# Editing a minibinder against LolD

The target is bacterial LolD, the putative ATP-binding protein of a lipoprotein-releasing ABC transport system.

Target sequence: MSFGIEADRIFKSFGEPPQVVLQDVSLNIKEGNFVALTGKSGSGKSTLLYIVSGLDNPTSGDVKLSGKSLQQMDSKELHALRNLSIGFVFQFHYLLPELTGLENITMPARKTGTHKQVEDYALHLMESFGVSHCKDKFPSQMSGGEGQRVAIARALVQKPKFLFADEPTGNLDTTNGDKVMEIFRRINKEDGTTILFVTHDPDYAAIAEQRIHMIDGKIAEIS

Starting binder sequence: SRRERERERQREQLADFQRYIKQAFVEDPQEVEDMVAILSANLPDPADQLEVMRKVMEAVLDGLDTGSDDTFAELAERELAEFLRR

Co-folded model of the target and the binder:
Amino acid sequence: MSFGIEADRIFKSFGEPPQVVLQDVSLNIKEGNFVALTGKSGSGKSTLLYIVSGLDNPTSGDVKLSGKSLQQMDSKELHALRNLSIGFVFQFHYLLPELTGLENITMPARKTGTHKQVEDYALHLMESFGVSHCKDKFPSQMSGGEGQRVAIARALVQKPKFLFADEPTGNLDTTNGDKVMEIFRRINKEDGTTILFVTHDPDYAAIAEQRIHMIDGKIAEIS
Amino acid sequence: SRRERERERQREQLADFQRYIKQAFVEDPQEVEDMVAILSANLPDPADQLEVMRKVMEAVLDGLDTGSDDTFAELAERELAEFLRR
Repeated sequence: MSFGIEADRIFKSFGEPPQVVLQDVSLNIKEGNFVALTGKSGSGKSTLLYIVSGLDNPTSGDVKLSGKSLQQMDSKELHALRNLSIGFVFQFHYLLPELTGLENITMPARKTGTHKQVEDYALHLMESFGVSHCKDKFPSQMSGGEGQRVAIARALVQKPKFLFADEPTGNLDTTNGDKVMEIFRRINKEDGTTILFVTHDPDYAAIAEQRIHMIDGKIAEIS
Repeated sequence: SRRERERERQREQLADFQRYIKQAFVEDPQEVEDMVAILSANLPDPADQLEVMRKVMEAVLDGLDTGSDDTFAELAERELAEFLRR
């Protein structure tokens, strides 16, 4: 069995005295799966998302992506993983206001000096996501929905194996939210990208192949 | 109020921008934490923190082209000093 994302007995606490946010969380997500993470505010779902994506460390437990433990990686290995193999879409994305749509999309590739090499693929993503007209626009000239689709293209420009999203439609109206979720579905189906996203919307959760429901820092149900 | 909602939106944008930098641009996330400590200690308005962070990112991107080793904290102190002179 090939697991794309594995979490083994994840605990997470913050502060002094420690406040427990995650309590003994284990999960396995197969490579190529499209999975929703659900639960009420305070359930720990975003905290779990940041831990399995390598943005935050667990207090204890282990995370593996494609069989490799994040906790055993040095900072250089983990950075390469985050930059090249992981795409992340945030609810409140921040496009750099002095960069055009295309420049924002190629920005992560500047870290590796490959931003010119990815331009054709960036333009392909913009066409596929219906934002070609934003190529030379600055973020102030974009709607919120256009900006979010540009941010998704940015997350995908280096062809990551994993896409993580934290409430990717939470700041969008229904029309734009549906466009974002259709983009995720296509990427998962056509490219085989493993997707894990947090949502409060039951209709969007229902689009995923699997739903992991969290209550009070624990997995309560998988459906 | 409308002002309170706008400040909260700006704080959320600031948090997501910090996470994006951690995700995409640094080997050591502590660099972002060090910058945040400098900016939050000196700039109470999240809009001002966002403006200085924007300038830091421009400098980081320019430094990638020139081979600069300046840290986010060093750039943050420089950009903060420039911001406060205005």

All structures and outcomes here are computed rather than measured, with each effect judged by comparing predicted interfaces.

## 1. Positions 12 and 25

In the binder's first helix, E12 rests against the target's F92, while F25 touches target M107 and makes a backbone hydrogen bond to target K111. What happens with E to Y at position 12 and F to A at position 25?

This design is expected to be a much weaker binder than the start, and it cannot be placed reliably on the target. Losing the ring beside M107 is a plausible cause, but either edit could contribute.

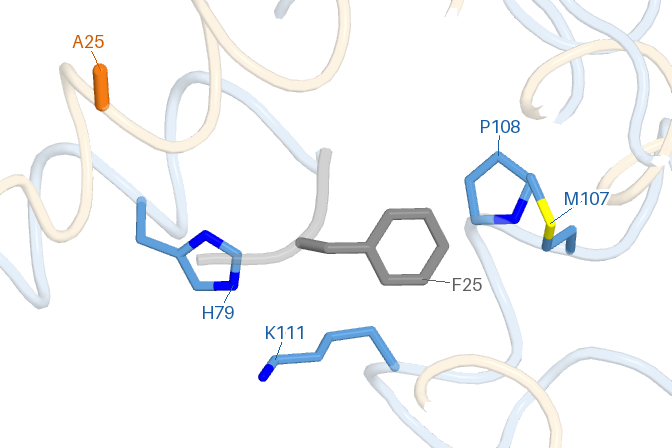
F to A at position 25, overlaid on the earlier pose, with the old side chain gray, the new one orange, and target H79, M107, P108 and K111 blue. Dashes in these pictures mark polar contacts in a single prediction; a bond that most other predictions lack is treated as absent in the text.

## 2. Position 58

The binder's E58, in the third helix, lies against the target's E98, which is also negative. What does E to I at position 58 do?

Predicted binding is about the same, so the edit is set aside. Isoleucine touches target L96, E98 and L99, but the binder's D16 loses its hydrogen bond to the backbone of target F92. Changes along the first helix may offset the relief from repulsion.

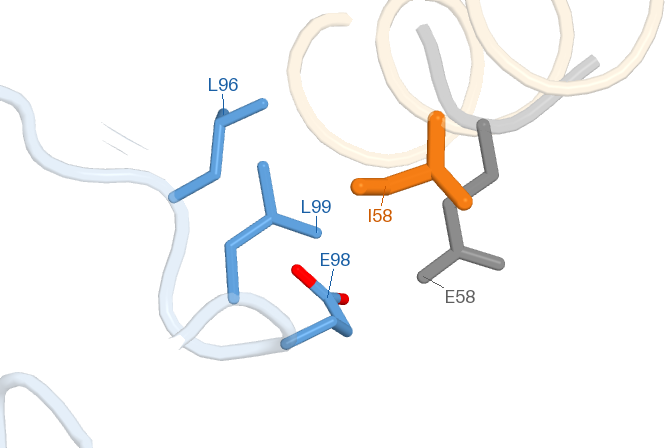
E to I at position 58, with target L96, E98 and L99.

## 3. Position 24

Near the end of the first helix, the binder's A24 hydrogen bonds through its backbone to target N83. Does adding a hydroxyl, with A to S at position 24, matter?

The design is expected to bind about as well as the start, which stays. Serine only grazes target H79, N83 and K111, so its hydroxyl probably finds no useful partner.

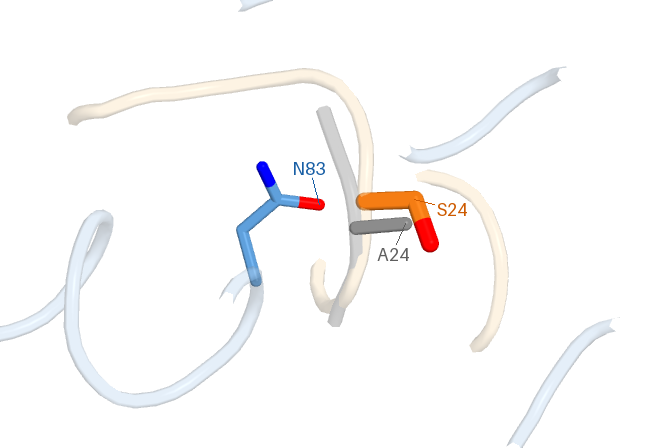
A to S at position 24, beside target N83.

## 4. Positions 12 and 13

The binder's E12 and Q13 both lean on target F92. What follows from E to D at position 12 together with Q to R at position 13?

A weaker binder is expected. Both new residues still touch F92, but binder A24 loses its bond to target N83, and binder L64 leaves target K111. These distant losses suggest a shift in seating that cannot be assigned to either edit alone.

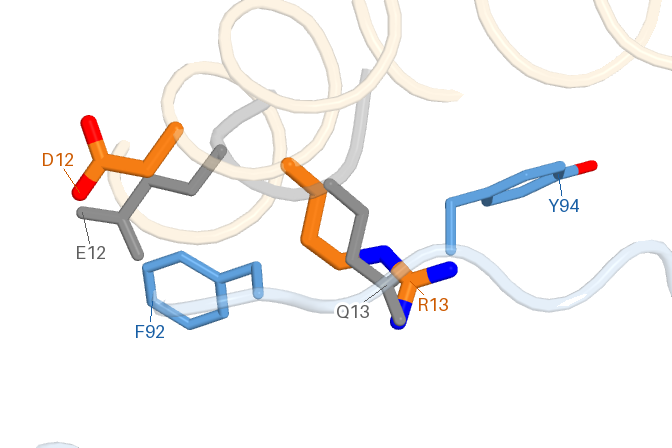
E to D at position 12 and Q to R at position 13, with target F92 and Y94.

## 5. Position 25

Return to the binder's F25, lying against target M107. How does F to Y at position 25, which keeps the ring and adds a hydroxyl, fare?

It is expected to give a much weaker binder, with no dependable placement from which to read contacts. Perhaps the site is too snug or too nonpolar for a hydroxyl, which is costly to bury without a partner.

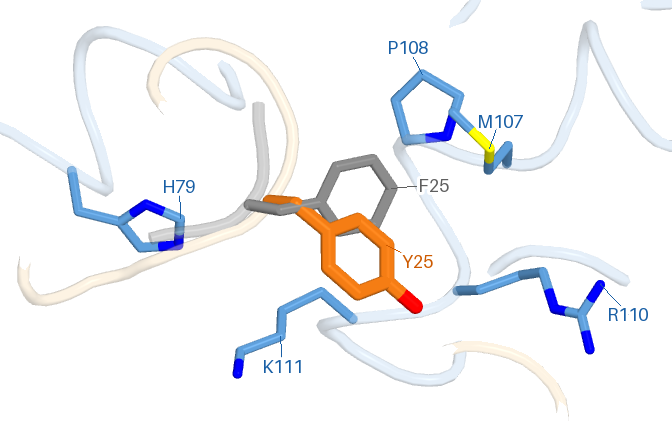
F to Y at position 25, among target H79, M107, P108, R110 and K111.

## 6. Position 64

In the third helix, the binder's L64 lies against the target's positively charged R110 and K111. What would you expect from L to D at position 64?

The prediction is a weaker binder. Aspartate makes no lasting contact with the target, and binder M57 loses touch with target L96. Arginine and lysine have long hydrocarbon stems, and leucine probably covers them in a way that a short acid cannot.

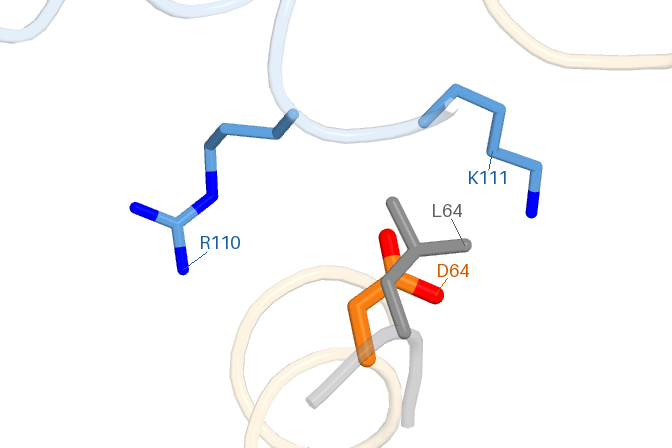
L to D at position 64, with target R110 and K111.

## 7. Position 19

From the first helix, the binder's R19 reaches the rings of target Y50 and F90. Where does Y in place of R lead, in the edit R to Y at position 19?

This design is expected to bind much more weakly, and its position on the target is uncertain. No contacts are available to explain why, though a rigid ring may fail to fit where a flexible arginine can.

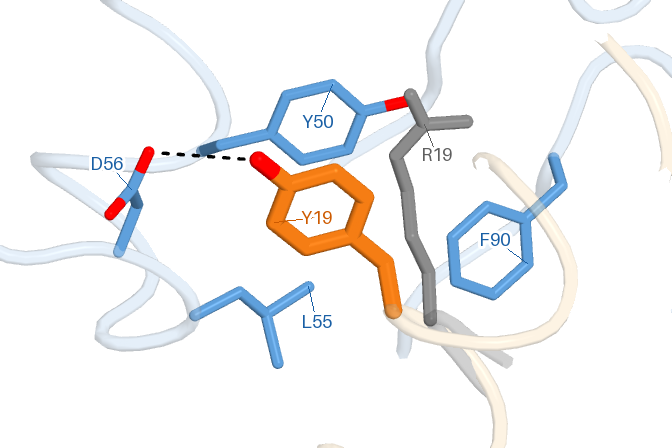
R to Y at position 19, near target Y50, L55, D56 and F90.

## 8. Position 54

The binder's R54, in the third helix, touches target P97 and forms a salt bridge with target E98. What comes of R to H at position 54?

Expected binding hardly moves, and the start remains the best design so far. Histidine gives up the salt bridge but stays against P97, and it both touches and hydrogen bonds to target Y94. The new contacts plausibly make up for the old one.

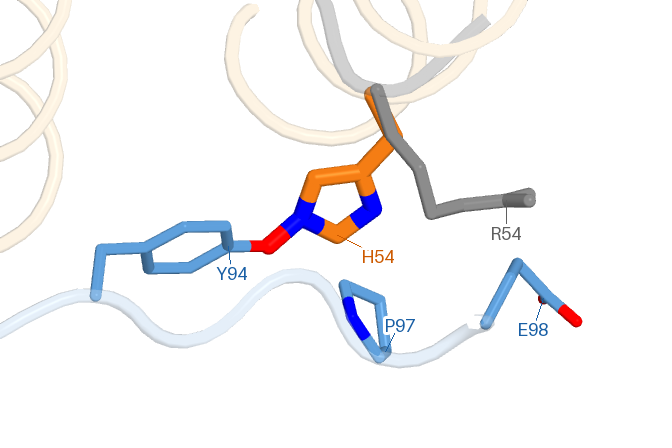
R to H at position 54, with target Y94, P97 and E98.

## 9. Position 54 again

Take the same binder arginine, beside target P97 and E98. What about R to S at position 54?

Here a weaker binder is expected. Serine touches only P97, apparently losing the salt bridge without the compensation that histidine finds. Elsewhere, binder D16 and A24 lose their hydrogen bonds to target F92 and N83.

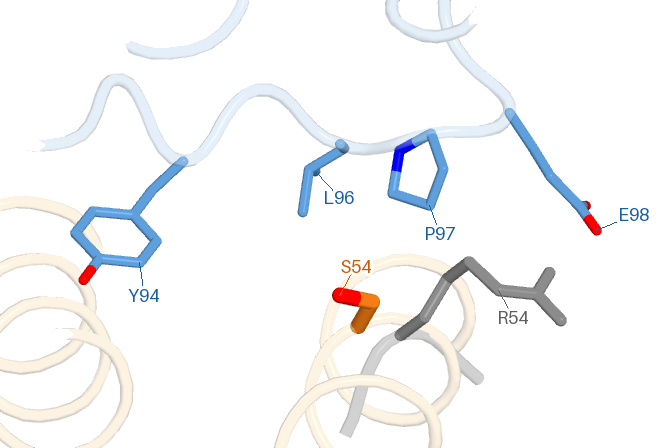
R to S at position 54, with target Y94, L96, P97 and E98.

## 10. Position 12

The binder's E12 sits against target F92. What does E to Y at position 12 do when binder F25 is left in place?

The design is expected to be a weaker binder. Tyrosine keeps the F92 contact and adds a hydrogen bond to target Q91, so the contacts do not explain the decline. The first design falls further, which suggests that removing F25 does harm of its own.

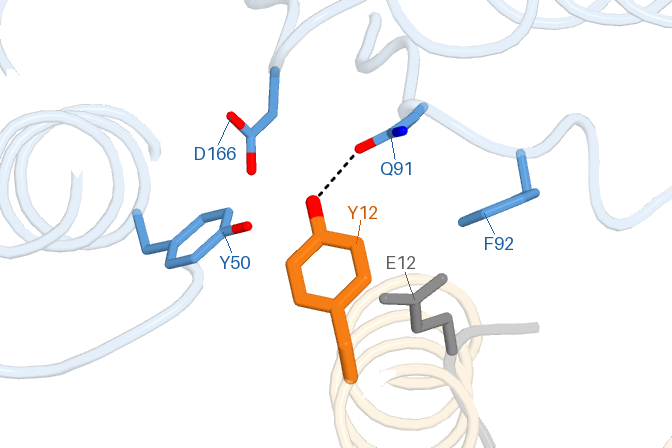
E to Y at position 12, near target Y50, Q91, F92 and D166.

## 11. Positions 23 and 27

The binder's Q23 touches target L55 and F88 and hydrogen bonds to the backbone of target R82 and I86. In the following loop, binder E27 meets target K76 and H79. How do Q to R at position 23 and E to S at position 27 play out?

The pair is expected to make a much weaker binder, with no trustworthy bound arrangement. Adding positive charge and removing negative charge near target R82 and K76 may be unfavorable, though the edits cannot be separated.

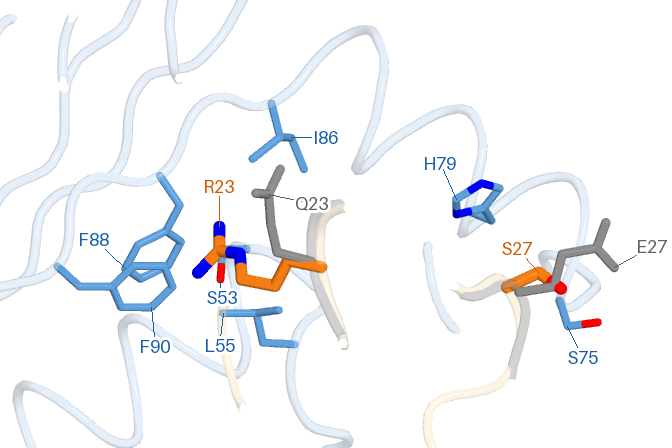
Q to R at position 23 and E to S at position 27, overlaid on the earlier pose near target L55, S75, H79, I86 and F88.

## 12. Position 23

Stay with the binder's Q23, which combines hydrogen bonds to the target's backbone with contacts to target L55 and F88. What happens with Q to F at position 23?

This is expected to be a stronger binder, and it becomes the best design so far. Phenylalanine nestles against target R82, I86 and F88, while its backbone hydrogen bonds to R82. Binder R19 now reaches target L55, and binder Y20 bonds to target R154, although binder L61 leaves target R110. Filling this largely nonpolar pocket seems to be worth more than glutamine's hydrogen bonds.

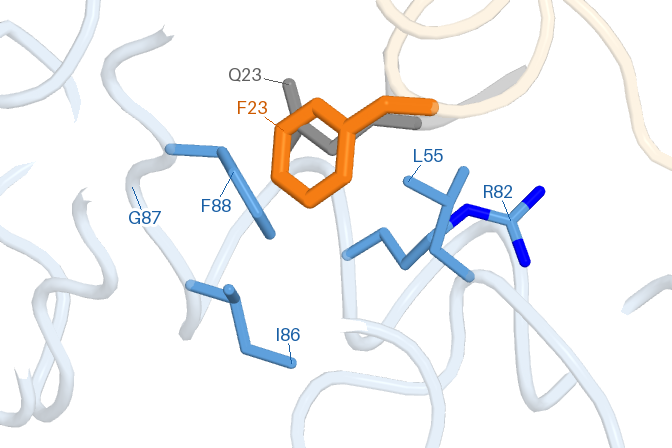
Q to F at position 23, with target L55, R82, I86, G87 and F88.

## 13. Position 58 again

With F23 in the binder, its E58 still sits near the like charge of target E98. What does E to I at position 58 do in this setting?

Now a much stronger binder is expected, and the edit is carried forward. Isoleucine lies against target E98 and L99, while binder F17 gains contact with target L96 and binder F23 with target L55. Trading repulsion for nonpolar contact is the likely benefit. Since the same edit is neutral in the second design, its value appears to depend on F23.

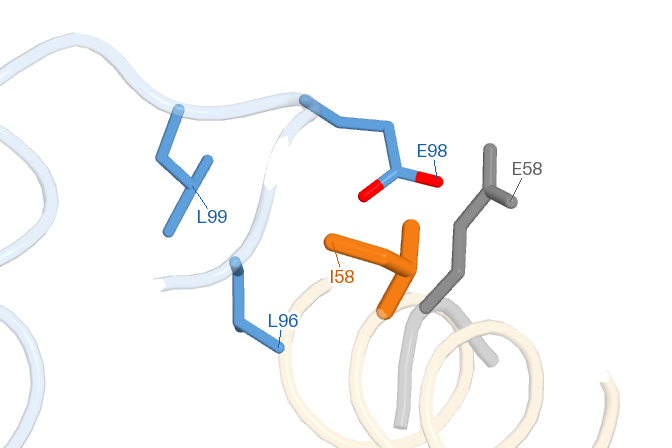
E to I at position 58, beside target L96, E98 and L99.

## 14. Position 16

In the first helix, the binder's D16 touches target F90 and F92 and hydrogen bonds to the backbone of F92. What is the effect of D to Q at position 16?

Against the best design so far, this one is expected to bind much more weakly. Glutamine abandons those contacts to touch and hydrogen bond to target Y94, and binder R9 loses F92 as well. The short aspartate probably has the reach and geometry to hold this helix against the target's loop.

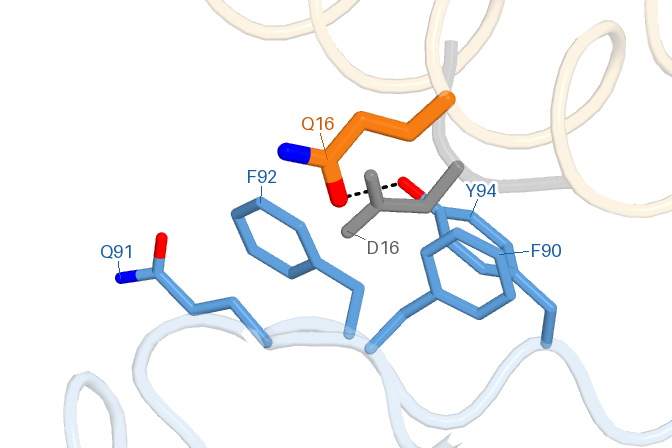
D to Q at position 16, with target F90, Q91, F92 and Y94.

## 15. Positions 24 and 54

The binder's A24 has its backbone bond to target N83, and binder R54 now touches target Y94 and P97 while forming a salt bridge with E98. What if A to S at position 24 and R to S at position 54 come together?

The result is expected to be a stronger binder, so both serines join F23 and I58. Binder S24 keeps the bond to N83, and binder S54 touches Y94 and hydrogen bonds to E98. Hydrogen bonds also form from binder Q13 to the backbone of target H93 and from binder Y20 to target R154.

On the starting design, these edits are respectively neutral and harmful, and neither can take the credit here. One possibility is that arginine matters less once the binder's nearby E58 is gone and there is less negative charge to balance.

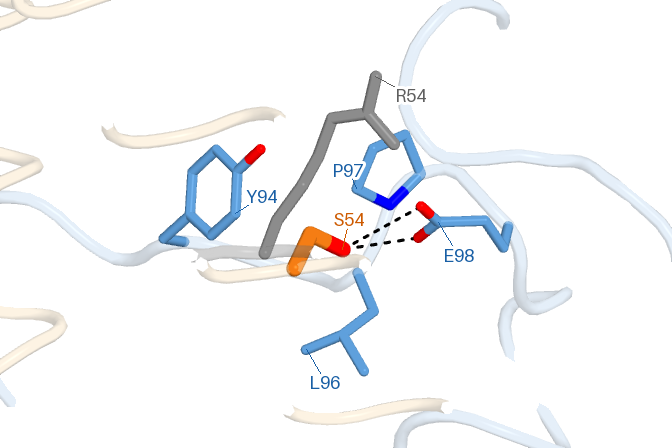
R to S at position 54, among target Y94, L96, P97 and E98.

## 16. Positions 12 and 26

Binder E12 touches target F92, and the backbone of binder V26, in the loop, hydrogen bonds to target H79 and R82. Do E to R at position 12 and V to T at position 26 change anything?

Neither a stronger nor a weaker binder is expected, and the edits are not kept. Both positions retain their contacts, although binder F25 loses its bond to target K111. Backbone bonds can survive a side chain swap, which may explain why the similarly shaped threonine is tolerated.

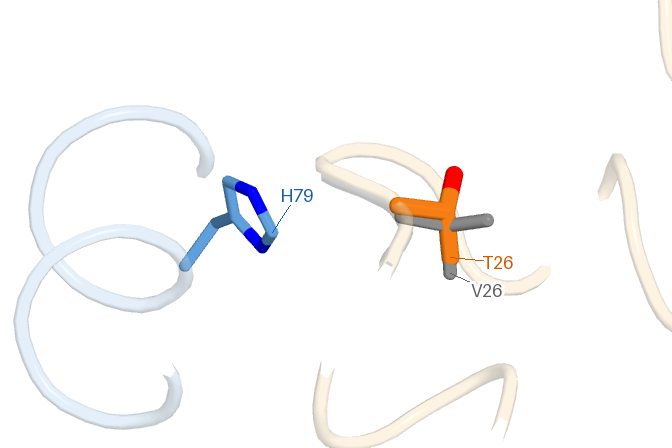
V to T at position 26, beside target H79.

## 17. Positions 23 and 26

The binder's F23 now sits among target S53, L55, R82, I86 and F88, with binder V26 bonded to target H79 and R82. What do you predict for F to E at position 23 and V to D at position 26?

This design is expected to be a much weaker binder. Aspartate preserves the loop's backbone bonds, but glutamate loses S53, I86 and the backbone bond to R82. Burying a charge in the pocket is a likely cost, though the edit at position 26 may share the blame.

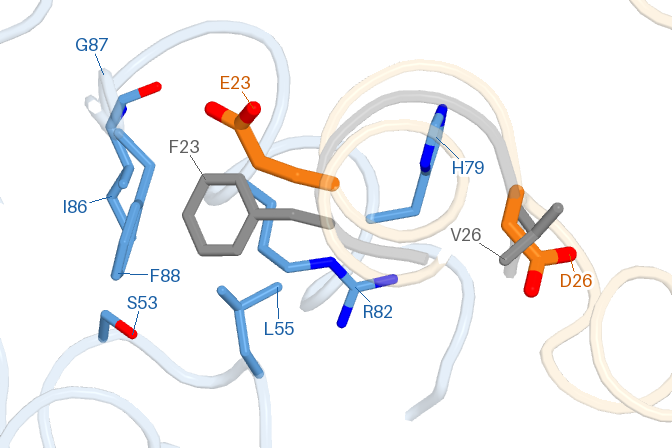
F to E at position 23 and V to D at position 26, with target S53, L55, H79, R82, I86 and F88.

## 18. Position 12 again

The binder's E12 still rests on target F92. What happens when E to A at position 12 trims it to a methyl group?

Predicted binding is essentially unchanged, and glutamate stays. Alanine still touches F92, suggesting that this contact needs neither length nor charge.

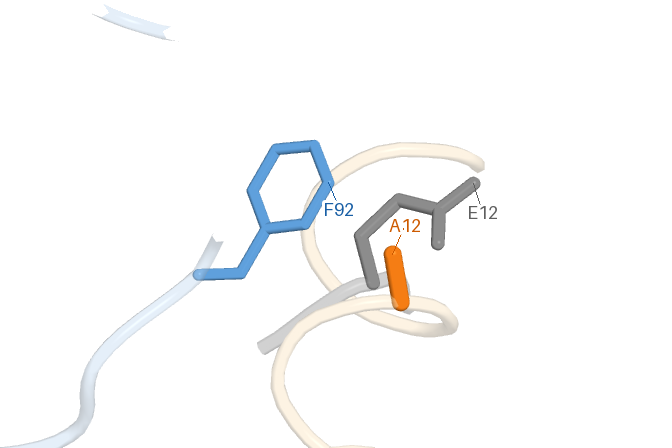
E to A at position 12, beside target F92.

## What the target wants

The best design overall is design 15, which is expected to be a much stronger binder than the start. It carries Q to F at position 23, A to S at position 24, R to S at position 54 and E to I at position 58.

Final sequence: SRRERERERQREQLADFQRYIKFSFVEDPQEVEDMVAILSANLPDPADQLEVMSKVMIAVLDGLDTGSDDTFAELAERELAEFLRR

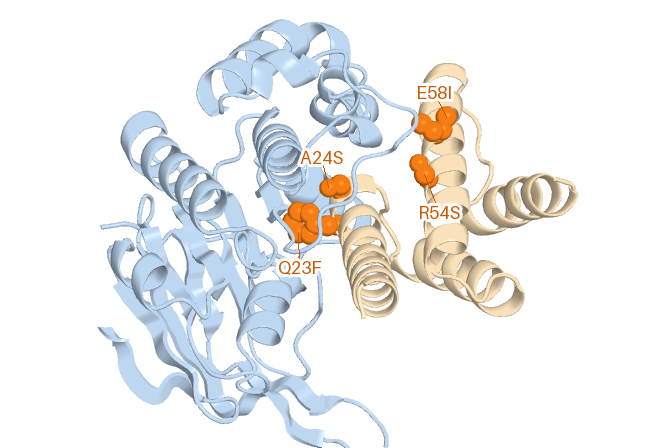
The final complex, with the target pale blue, the binder pale orange, and the side chains that differ from the start as orange spheres.

On the binder's first helix, the predictions favor phenylalanine at position 23, filling the pocket around target L55, I86 and F88. They also favor keeping a short aspartate at 16 for the backbone of target F92, arginine at 19 against target Y50 and F90, and phenylalanine at 25 beside target M107. Binder F17 and Y20 add aromatic contacts, though neither is tested by an edit.

On the third helix, they favor isoleucine at 58 near target E98 and L99 once F23 is present, and leucine at 64 against target R110 and K111. Serines at 24 and 54 are favored as a pair, in a binder that already has F23 and I58. Position 12 tolerates alanine but fares worse with tyrosine.

The predictions argue against glutamine at 16, tyrosine at 19 or 25, and aspartate at 64, despite the positive charges facing it. Charged residues at 23 also look unfavorable, although both appear only alongside another edit.